Target, the DNA translocase FtsK from an unclassified Endozoicomonas: TQEQEPEETELSKLEEARQLIREQTPGEMISVRFVKDSLKVGYPKAKHIIKQMEQMGLIAASGKSFIVNGE

Starting antibody Fv: VH: QVQLVQSGAEVKKPGSSVKVSCKASGGSFNQLLFSWVRQAPGQGLEWMGGIIIVPNKTNYAQKFQGRVTITADESTSTAYMELSSLRSEDTAVYYCARYVQYDGTSPLTSIWGQGTMVTVSS VL: DIQMTQSPSTLSASVGDRVTITCRASQSINDKLAWYQQKPGKAPKLLIYKADNLQSGVPSRFSGSGSGTEFTLTISSLQPDDFATYYCQQFKKFSFTFGGGTKVEIK

Here is the predicted structure of the unmutated complex.
Amino acid sequence: TQEQEPEETELSKLEEARQLIREQTPGEMISVRFVKDSLKVGYPKAKHIIKQMEQMGLIAASGKSFIVNGE
Amino acid sequence: QVQLVQSGAEVKKPGSSVKVSCKASGGSFNQLLFSWVRQAPGQGLEWMGGIIIVPNKTNYAQKFQGRVTITADESTSTAYMELSSLRSEDTAVYYCARYVQYDGTSPLTSIWGQGTMVTVSS
Amino acid sequence: DIQMTQSPSTLSASVGDRVTITCRASQSINDKLAWYQQKPGKAPKLLIYKADNLQSGVPSRFSGSGSGTEFTLTISSLQPDDFATYYCQQFKKFSFTFGGGTKVEIK
């Protein structure tokens, strides 16, 4: 059912996520919950967005948290 | 709890290199950002560069680009800064520092090593 | 790199004075600014983070304000322990530049 979500809606939330990360200090640790609450999405979508941000090099996993790489 | 302990003072000749170590102890090495900052006698603080250990992302101040290399070894909980082609104006105290902040709501932690004096003289 | 301009470079003041130190960024850094105190022979000590948050253990006479490009550190009533050099540092871009410092001296 994830494939039934409009791709444009997912791209809009990804762009919100990129802006959210730009507002954090490089080296700052963030969580799935932080992303979920900040973007006002469900937990599965927050995890998906996090994977996309990792693939883009914006964050890196560190245990249960993620490190902001900065720009 | 967490302490940053730096290697000892060094006296170097112009043209040589120096490598200063910064060992994190009293906690885990899961803080993933280290900065190196120097201060020449009577001068201000100067950010040289830093490393986000995972995914091993470094950046250097424009002034030091090409002369400074910052690395880390997770197995020994140690960060390193190497400055090459030393000149007399590189005489300074070199500090390592660590920055951690969680989710924008956690207090900023700024932990500094004790400093390492590097003297460059003929 | 973001340039941080600190003023004044030196400030003469008496115990009890209100002291104000200014830091300006060459571009917006939002609230990503810290203030440090440094005494001779010692590493800097964090006073204020994220522009206006007082670090634990720092006396309440210290306060910070500002956002964007202009920031202020204020000491409401200067004490003997406060004669030191003060630095700002930005944390917005991964090139964490410092201001040039402000030395607060006894008048």
């Amino acid at each position: 059912t994830q494939e039934q979500e409009p791709e444009e809606t997912e791209l809009s939330k990804l762009e919100e996520a990129r802006q959210l990360i730009r507002e954090q200090t490089p080296g700052e640790m963030i969580s799935v919950r932080f992303v979920k609450d900040s973007l006002k999405v469900g937990y599965p979508k927050a995890k998906h967005i996090i994977k996309q941000m990792e693939q883009m090099g914006l964050i890196a996993a560190s245990g249960k948290s993620f490190i902001v790489n900065g720009e | 709890q967490v302490q940053l302990v730096q290697s000892g003072a060094e006296v170097k000749k112009p043209g040589s290199s120096v490598k200063v170590s910064c060992k994190a102890s009293g906690g885990s090495f899961n803080q993933l950002l280290f900065s190196w900052v120097r201060q020449a006698p009577g001068q201000g603080l100067e950010w040289m560069g830093g490393i986000i250990i995972v995914p091993n992302k470094t950046n250097y101040a424009q002034k030091f680009q090409g002369r400074v290399t910052i690395t880390a070894d997770e197995s020994t909980s140690t960060a390193y800064m190497e400055l090459s082609s030393l000149r007399s104006e590189d005489t300074a105290v070199y500090y390592c520092a660590r920055y951690v902040q969680y989710d924008g709501t956690s207090p900023l932690t700024s932990i500094w090593g004790q400093g390492t004096m590097v003297t460059v003289s003929s | 790199d973001i340039q941080m301009t600190q003023s004044p470079s030196t400030l003469s003041a008496s115990v009890g004075d209100r002291v104000t130190i200014t830091c300006r960024a060459s571009q917006s850094i939002n609230d990503k600014l810290a203030w440090y105190q440094q005494k001779p022979g010692k590493a800097p000590k964090l006073l204020i983070y994220k522009a206006d948050n007082l670090q634990s253990g720092v006396p309440s006479r210290f306060s910070g304000s500002g956002s964007g490009t202009e920031f202020t550190l204020t000491i409401s009533s200067l004490q003997p322990d406060d004669f030191a050099t003060y630095y700002c540092q930005q944390f917005k871009k991964f090139s964490f530049t410092f201001g040039g410092g402000t030395k607060v001296e006894i008048k």

The target site runs from Glu23 to Ile30, takes in Phe34, and includes neighboring strands and loops between Gly57 and Gly70. Numbering is sequential along each chain, and antibody residues are always marked heavy or light. All structures and binding outcomes here are computed, with no measurements behind them. Each step mutates the current lead and is compared with it.

Problem 1. Heavy Pro55, in CDR-H2, packs against target Ala60 and Asn69. Heavy Asp103, in CDR-H3, hydrogen-bonds with target Glu28, Met29 and Ser31 and touches Phe34. What do heavy Pro55Phe and Asp103Arg do together?

Solution. Predicted affinity increases greatly, and this becomes the current lead. The pose shifts: heavy Phe55 covers target Ile59, Ala60, Ile67, Val68 and Asn69, and light Lys32 gains a salt bridge to Glu28. Heavy Arg103 has no steady contact in this model. The broader hydrophobic packing plausibly helps, although the two mutations cannot be separated.

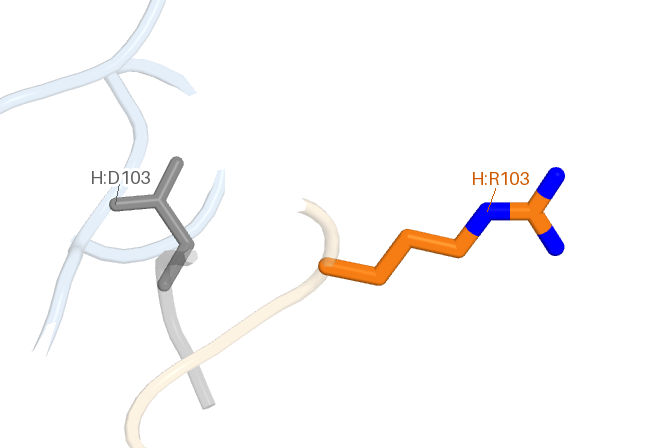
Heavy Asp103Arg, with the old binder laid onto the new pose, old side chain gray and new orange; target residues, blue in close-ups, are too distant to appear. Each close-up shows one of several predicted models, with close polar atoms joined by dashes; the discussion ignores those that don't recur across predictions.

Problem 2. Heavy Gln31 hydrogen-bonds to target Ser62, heavy Leu33 grazes Pro26 and Gly27, heavy Phe55 covers the patch around Ile67, and the backbone of light Phe91 bonds to Thr25. How do heavy Gln31Thr, Leu33Tyr and Phe55Leu fare with light Phe91Tyr?

Solution. The calculation strongly disfavors them and yields no reliable pose. Leucine may fill the patch less well, but any of the four could be responsible.

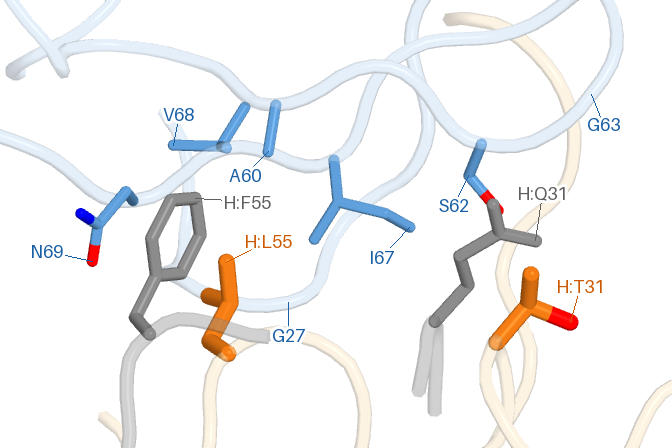
Heavy Phe55Leu and Gln31Thr near target Ala60, Ser62, Ile67 and Asn69.

Problem 3. Light Lys32, in CDR-L1, forms a salt bridge with target Glu28. What follows from light Lys32Arg?

Solution. The variant is superior by the score and takes the lead. The salt bridge persists, heavy Val100 gains packing on target Met29, and heavy Gln31 loses its hydrogen bond to Ser62. Arginine's broad guanidinium group may meet the carboxylate at a better angle.

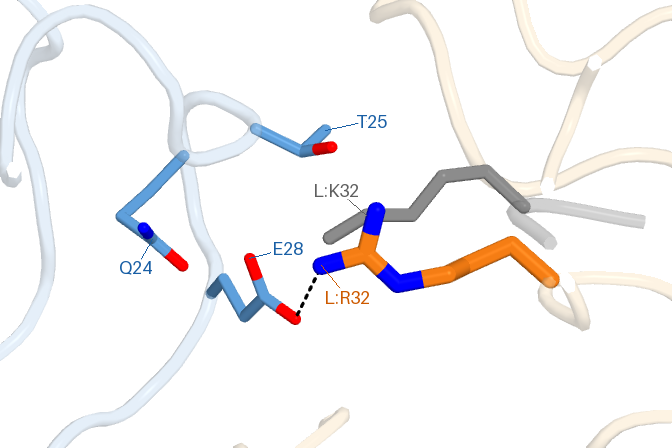
Light Lys32Arg with target Gln24, Thr25 and Glu28.

Problem 4. In the current lead, heavy Arg103 hydrogen-bonds to target Gln24 and the Met29 backbone and packs against Glu28, Ile30 and Phe34. Heavy Tyr102 rests on Met29, heavy Phe55 on the Ile67 patch, and light Arg32 pairs with Glu28. What happens with heavy Phe55Trp, Tyr102Val and Arg103Lys plus light Arg32Tyr?

Solution. Predicted affinity decreases sharply, and the complex cannot be modelled with confidence. Tyrosine cannot supply the salt bridge and tryptophan may be too bulky, though neither explanation is tested alone.

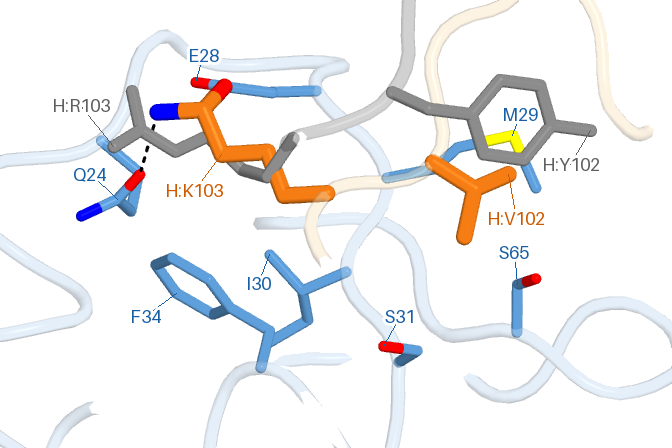
Heavy Arg103Lys and Tyr102Val near target Gln24, Glu28, Met29, Ile30 and Phe34.

Problem 5. Heavy Gln31 lies against target Ser62, heavy Phe55 spans Ile59, Ala60 and Ile67 through Asn69, and light Lys93 brushes Thr25. How do heavy Gln31Lys and Phe55Pro with light Lys93Arg compare?

Solution. They are expected to hurt badly, and no dependable pose emerges. Losing the aromatic ring is the likeliest cause, since it has the widest contacts of the three.

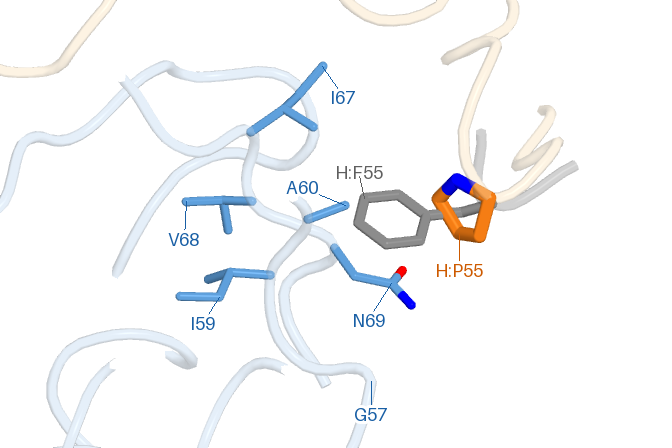
Heavy Phe55Pro, laid onto the earlier design's pose, near target Ile59, Ala60, Ile67 and Asn69.

Problem 6. Heavy Gln31 touches target Ser62, while heavy Ser106, in CDR-H3, has no steady contact. What is the effect of heavy Gln31Lys and Ser106Pro?

Solution. The pair is inferior by the score and is dropped. Heavy Lys31 packs on target Ala61 and Ser62 and bonds to the Ala61 backbone, while heavy Pro106 makes no lasting contact. The contacts do not explain the loss; proline might constrain the loop unfavorably.

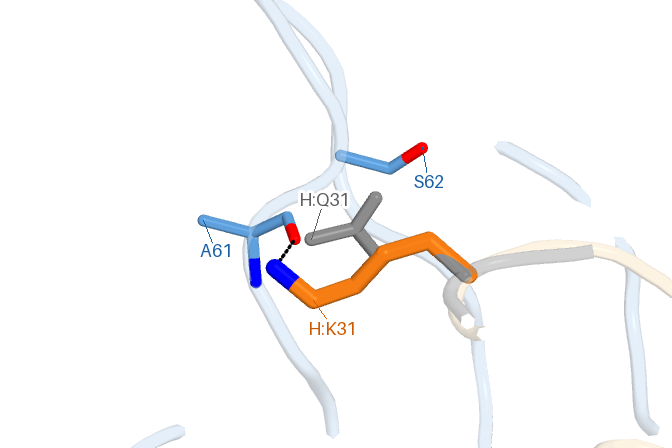
Heavy Gln31Lys beside target Ala61 and Ser62.

Problem 7. Heavy Phe55 lies across target Ile59, Ala60, Ile67, Val68 and Asn69. What does heavy Phe55Ser do alone?

Solution. Predicted affinity decreases by a large margin. Serine offers only a hydrogen bond to target Asn69, and neighboring contacts rearrange, with heavy Val54 replacing heavy Ile52 against Ile67. A small polar group apparently cannot make up for the lost hydrophobic burial.

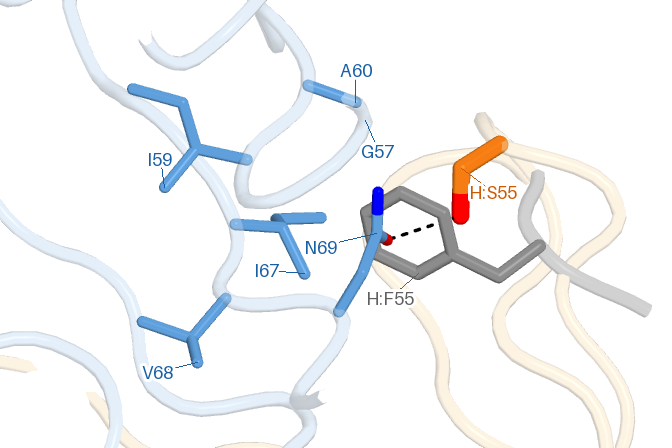
Heavy Phe55Ser with target Ile59, Ala60, Ile67, Val68 and Asn69.

Problem 8. Heavy Phe55 covers the target's Ile67 patch, heavy Tyr102 and Arg103 engage the segment around Met29, and light Phe94 sits on Pro26. What comes of heavy Phe55Pro, Tyr102Pro and Arg103Gly with light Phe94Trp?

Solution. This combination is heavily disfavored by the calculation, with no trustworthy pose. Three large contacting side chains disappear, and proline and glycine may also reshape CDR-H3, so the blame cannot be assigned.

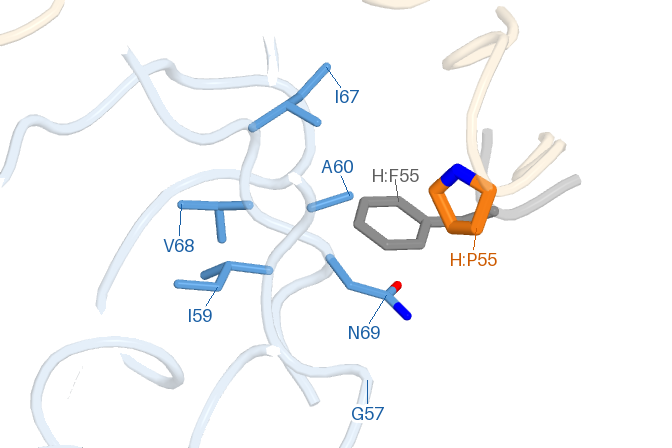
Heavy Phe55Pro, superimposed on the earlier design's pose, beside target Ile59, Ala60, Ile67 and Asn69.

Problem 9. Heavy Gln31 packs on target Ser62, heavy Leu32 only skims Met29 and Ile67, heavy Val100 touches Met29, and light Phe91 grazes Thr25. How do heavy Gln31Lys, Leu32Tyr and Val100Thr fare with light Phe91Leu?

Solution. They are expected to help, and all four enter the lead. Heavy Tyr32 and Thr100 both pack on target Met29, and heavy Lys31 bonds to the Ala61 backbone. Light Leu91 remains marginal, and heavy Gln101 loses its packing on Glu28. An aromatic ring against methionine may contribute, but no mutation is isolated, and heavy Lys31 also appeared in losing variants.

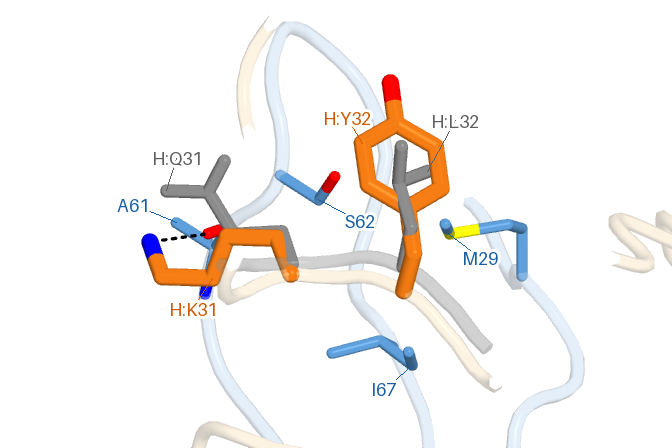
Heavy Gln31Lys and Leu32Tyr with target Met29, Ala61, Ser62 and Ile67.

Problem 10. Heavy Gln101, in CDR-H3, makes a backbone-to-backbone hydrogen bond with target Met29. What does heavy Gln101Phe bring?

Solution. Predicted affinity is essentially unchanged, so the lead stays. The backbone bond survives and the ring adds packing on target Thr25, Gly27 and Glu28. Burying a ring against this rather polar stretch may earn little.

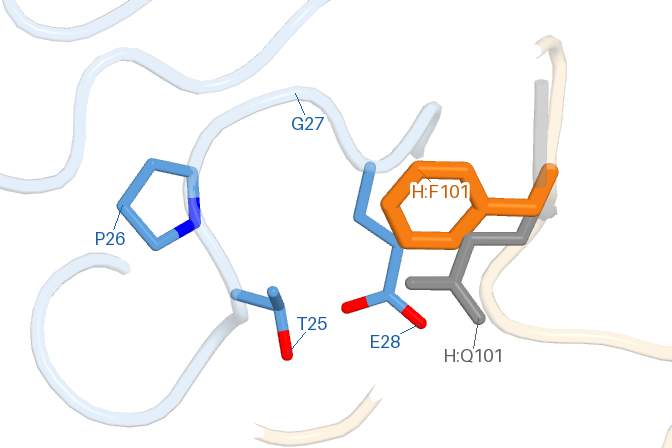
Heavy Gln101Phe with target Thr25, Pro26, Gly27 and Glu28.

Problem 11. Heavy Lys57, in CDR-H2, packs on target Pro26 and Asn69 and hydrogen-bonds to the latter's side chain and backbone. How does heavy Lys57Arg compare?

Solution. The two are about level by the score, and lysine is retained. Arginine keeps both kinds of hydrogen bond and the Pro26 contact but no longer packs on Asn69. Either donor seems adequate here.

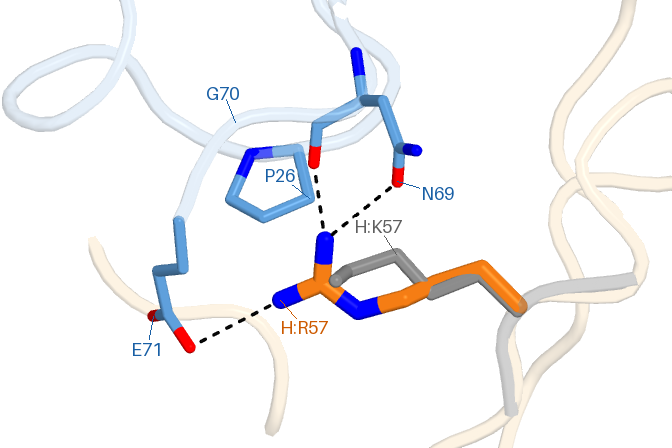
Heavy Lys57Arg near target Pro26, Asn69, Gly70 and Glu71.

Problem 12. Heavy Tyr32 rests on target Met29, heavy Lys57 engages Pro26 and Asn69, and heavy Tyr99 has no steady contact. What results from heavy Tyr32Phe, Lys57Thr and Tyr99Phe?

Solution. The calculation favors the trio, which becomes the current lead. Heavy Phe32 stays on target Met29, heavy Thr57 keeps only a hydrogen bond to Asn69, and heavy Phe99 still makes no stable contact. The heavy Lys31 backbone gains a bond to Ser62, while heavy Phe55 leaves Val68. These contacts do not clearly explain the gain, though they suggest that heavy position 57 needs no charge.

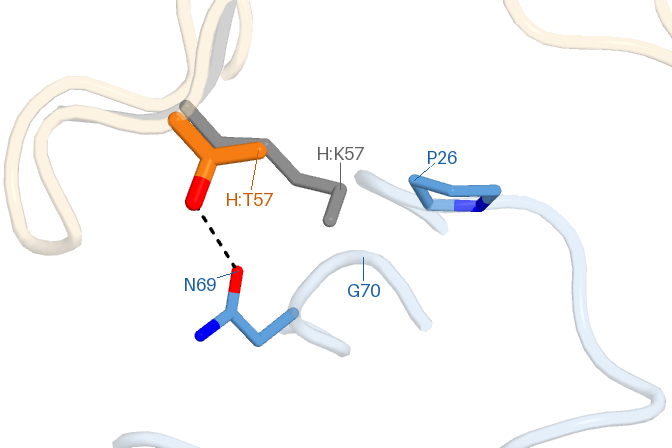
Heavy Lys57Thr near target Pro26, Asn69 and Gly70.

Problem 13. Heavy Phe55 now packs on target Ile59, Ala60, Ile67 and Asn69. What does heavy Phe55Pro do by itself?

Solution. It is far inferior by the score. Proline touches only target Asn69, heavy Val54 loses Ala60, and heavy Thr57 loses its hydrogen bond. This isolates the position, and suggests that the ring both covers the patch and steadies its neighbors.

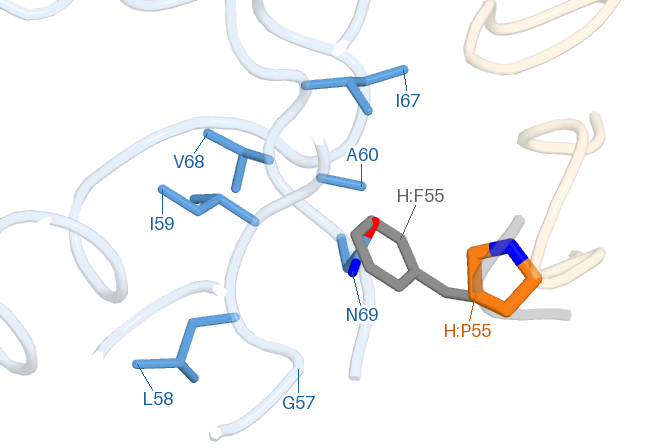
Heavy Phe55Pro with target Ile59, Ala60, Ile67 and Asn69.

Problem 14. Heavy Leu33 packs on target Gly27, light Lys93 brushes Thr25, and light Phe96 lies against Thr25. What happens with heavy Leu33Phe and light Lys93Ser and Phe96Tyr?

Solution. The calculation is roughly indifferent, and none is kept. Each new residue makes the same contact as the old, suggesting some tolerance at these positions.

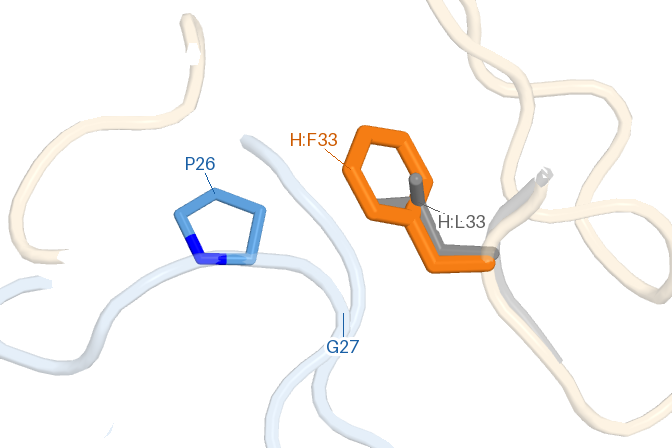
Heavy Leu33Phe beside target Pro26 and Gly27.

Problem 15. Heavy Phe32 packs on target Met29, and heavy Phe55 on Ile59, Ala60, Ile67 and Asn69. How do heavy Phe32Asp and Phe55Tyr fare?

Solution. Predicted affinity decreases steeply. Heavy Asp32 scarcely reaches target Met29 and Ile67. Heavy Tyr55 still packs on Ile59 and Asn69, but trades packing on Ala60 and Ile67 for hydrogen bonds to their backbones, and heavy Thr57 loses its bond to Asn69. Both mutations bring polar groups to nonpolar surfaces, and either could account for the loss.

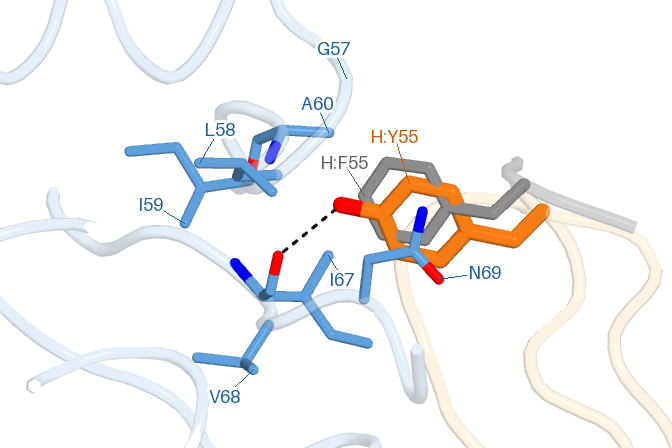
Heavy Phe55Tyr with target Ile59, Ala60, Ile67 and Asn69.

The best design overall comes from step 12, with a confidently modelled interface and a predicted affinity far above the starting antibody's. It carries heavy Gln31Lys, Leu32Phe, Pro55Phe, Lys57Thr, Tyr99Phe, Val100Thr and Asp103Arg, and light Lys32Arg and Phe91Leu.

Its sequence: VH: QVQLVQSGAEVKKPGSSVKVSCKASGGSFNKFLFSWVRQAPGQGLEWMGGIIIVFNTTNYAQKFQGRVTITADESTSTAYMELSSLRSEDTAVYYCARFTQYRGTSPLTSIWGQGTMVTVSS VL: DIQMTQSPSTLSASVGDRVTITCRASQSINDRLAWYQQKPGKAPKLLIYKADNLQSGVPSRFSGSGSGTEFTLTISSLQPDDFATYYCQQLKKFSFTFGGGTKVEIK

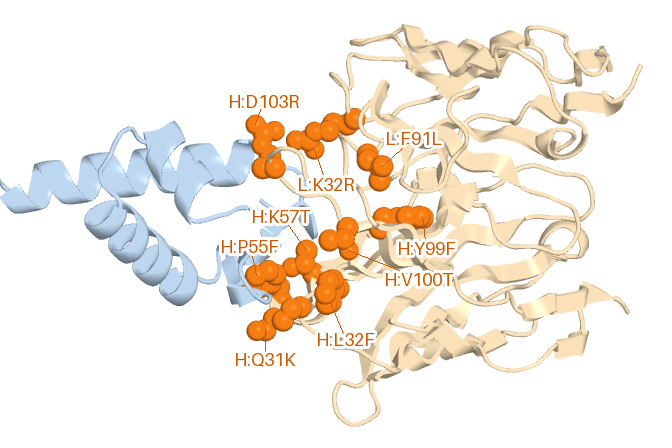
The whole final complex, target pale blue and binder pale orange, with side chains that differ from the start as orange spheres.

Against this target, the predictions most clearly favor phenylalanine at heavy 55, covering target Ile59, Ala60 and Ile67. At target Glu28 they favor positive charge: arginine outdoes lysine at light 32, and heavy Arg103 adds another salt bridge in the final model. Target Met29 appears to suit aromatic neighbors at heavy 32 and 102, along with backbone hydrogen bonds from heavy 101 and 103. A hydrogen-bonding side chain at heavy 57 serves target Asn69, and light Phe94 and Phe96 cover Pro26 and Thr25.

The calculations argue against serine or proline at heavy 55. With less certainty, because they came in combinations, they also disfavor leucine, tryptophan or tyrosine there, aspartate at heavy 32, loss of the charge at light 32, and proline or glycine substitutions in CDR-H3.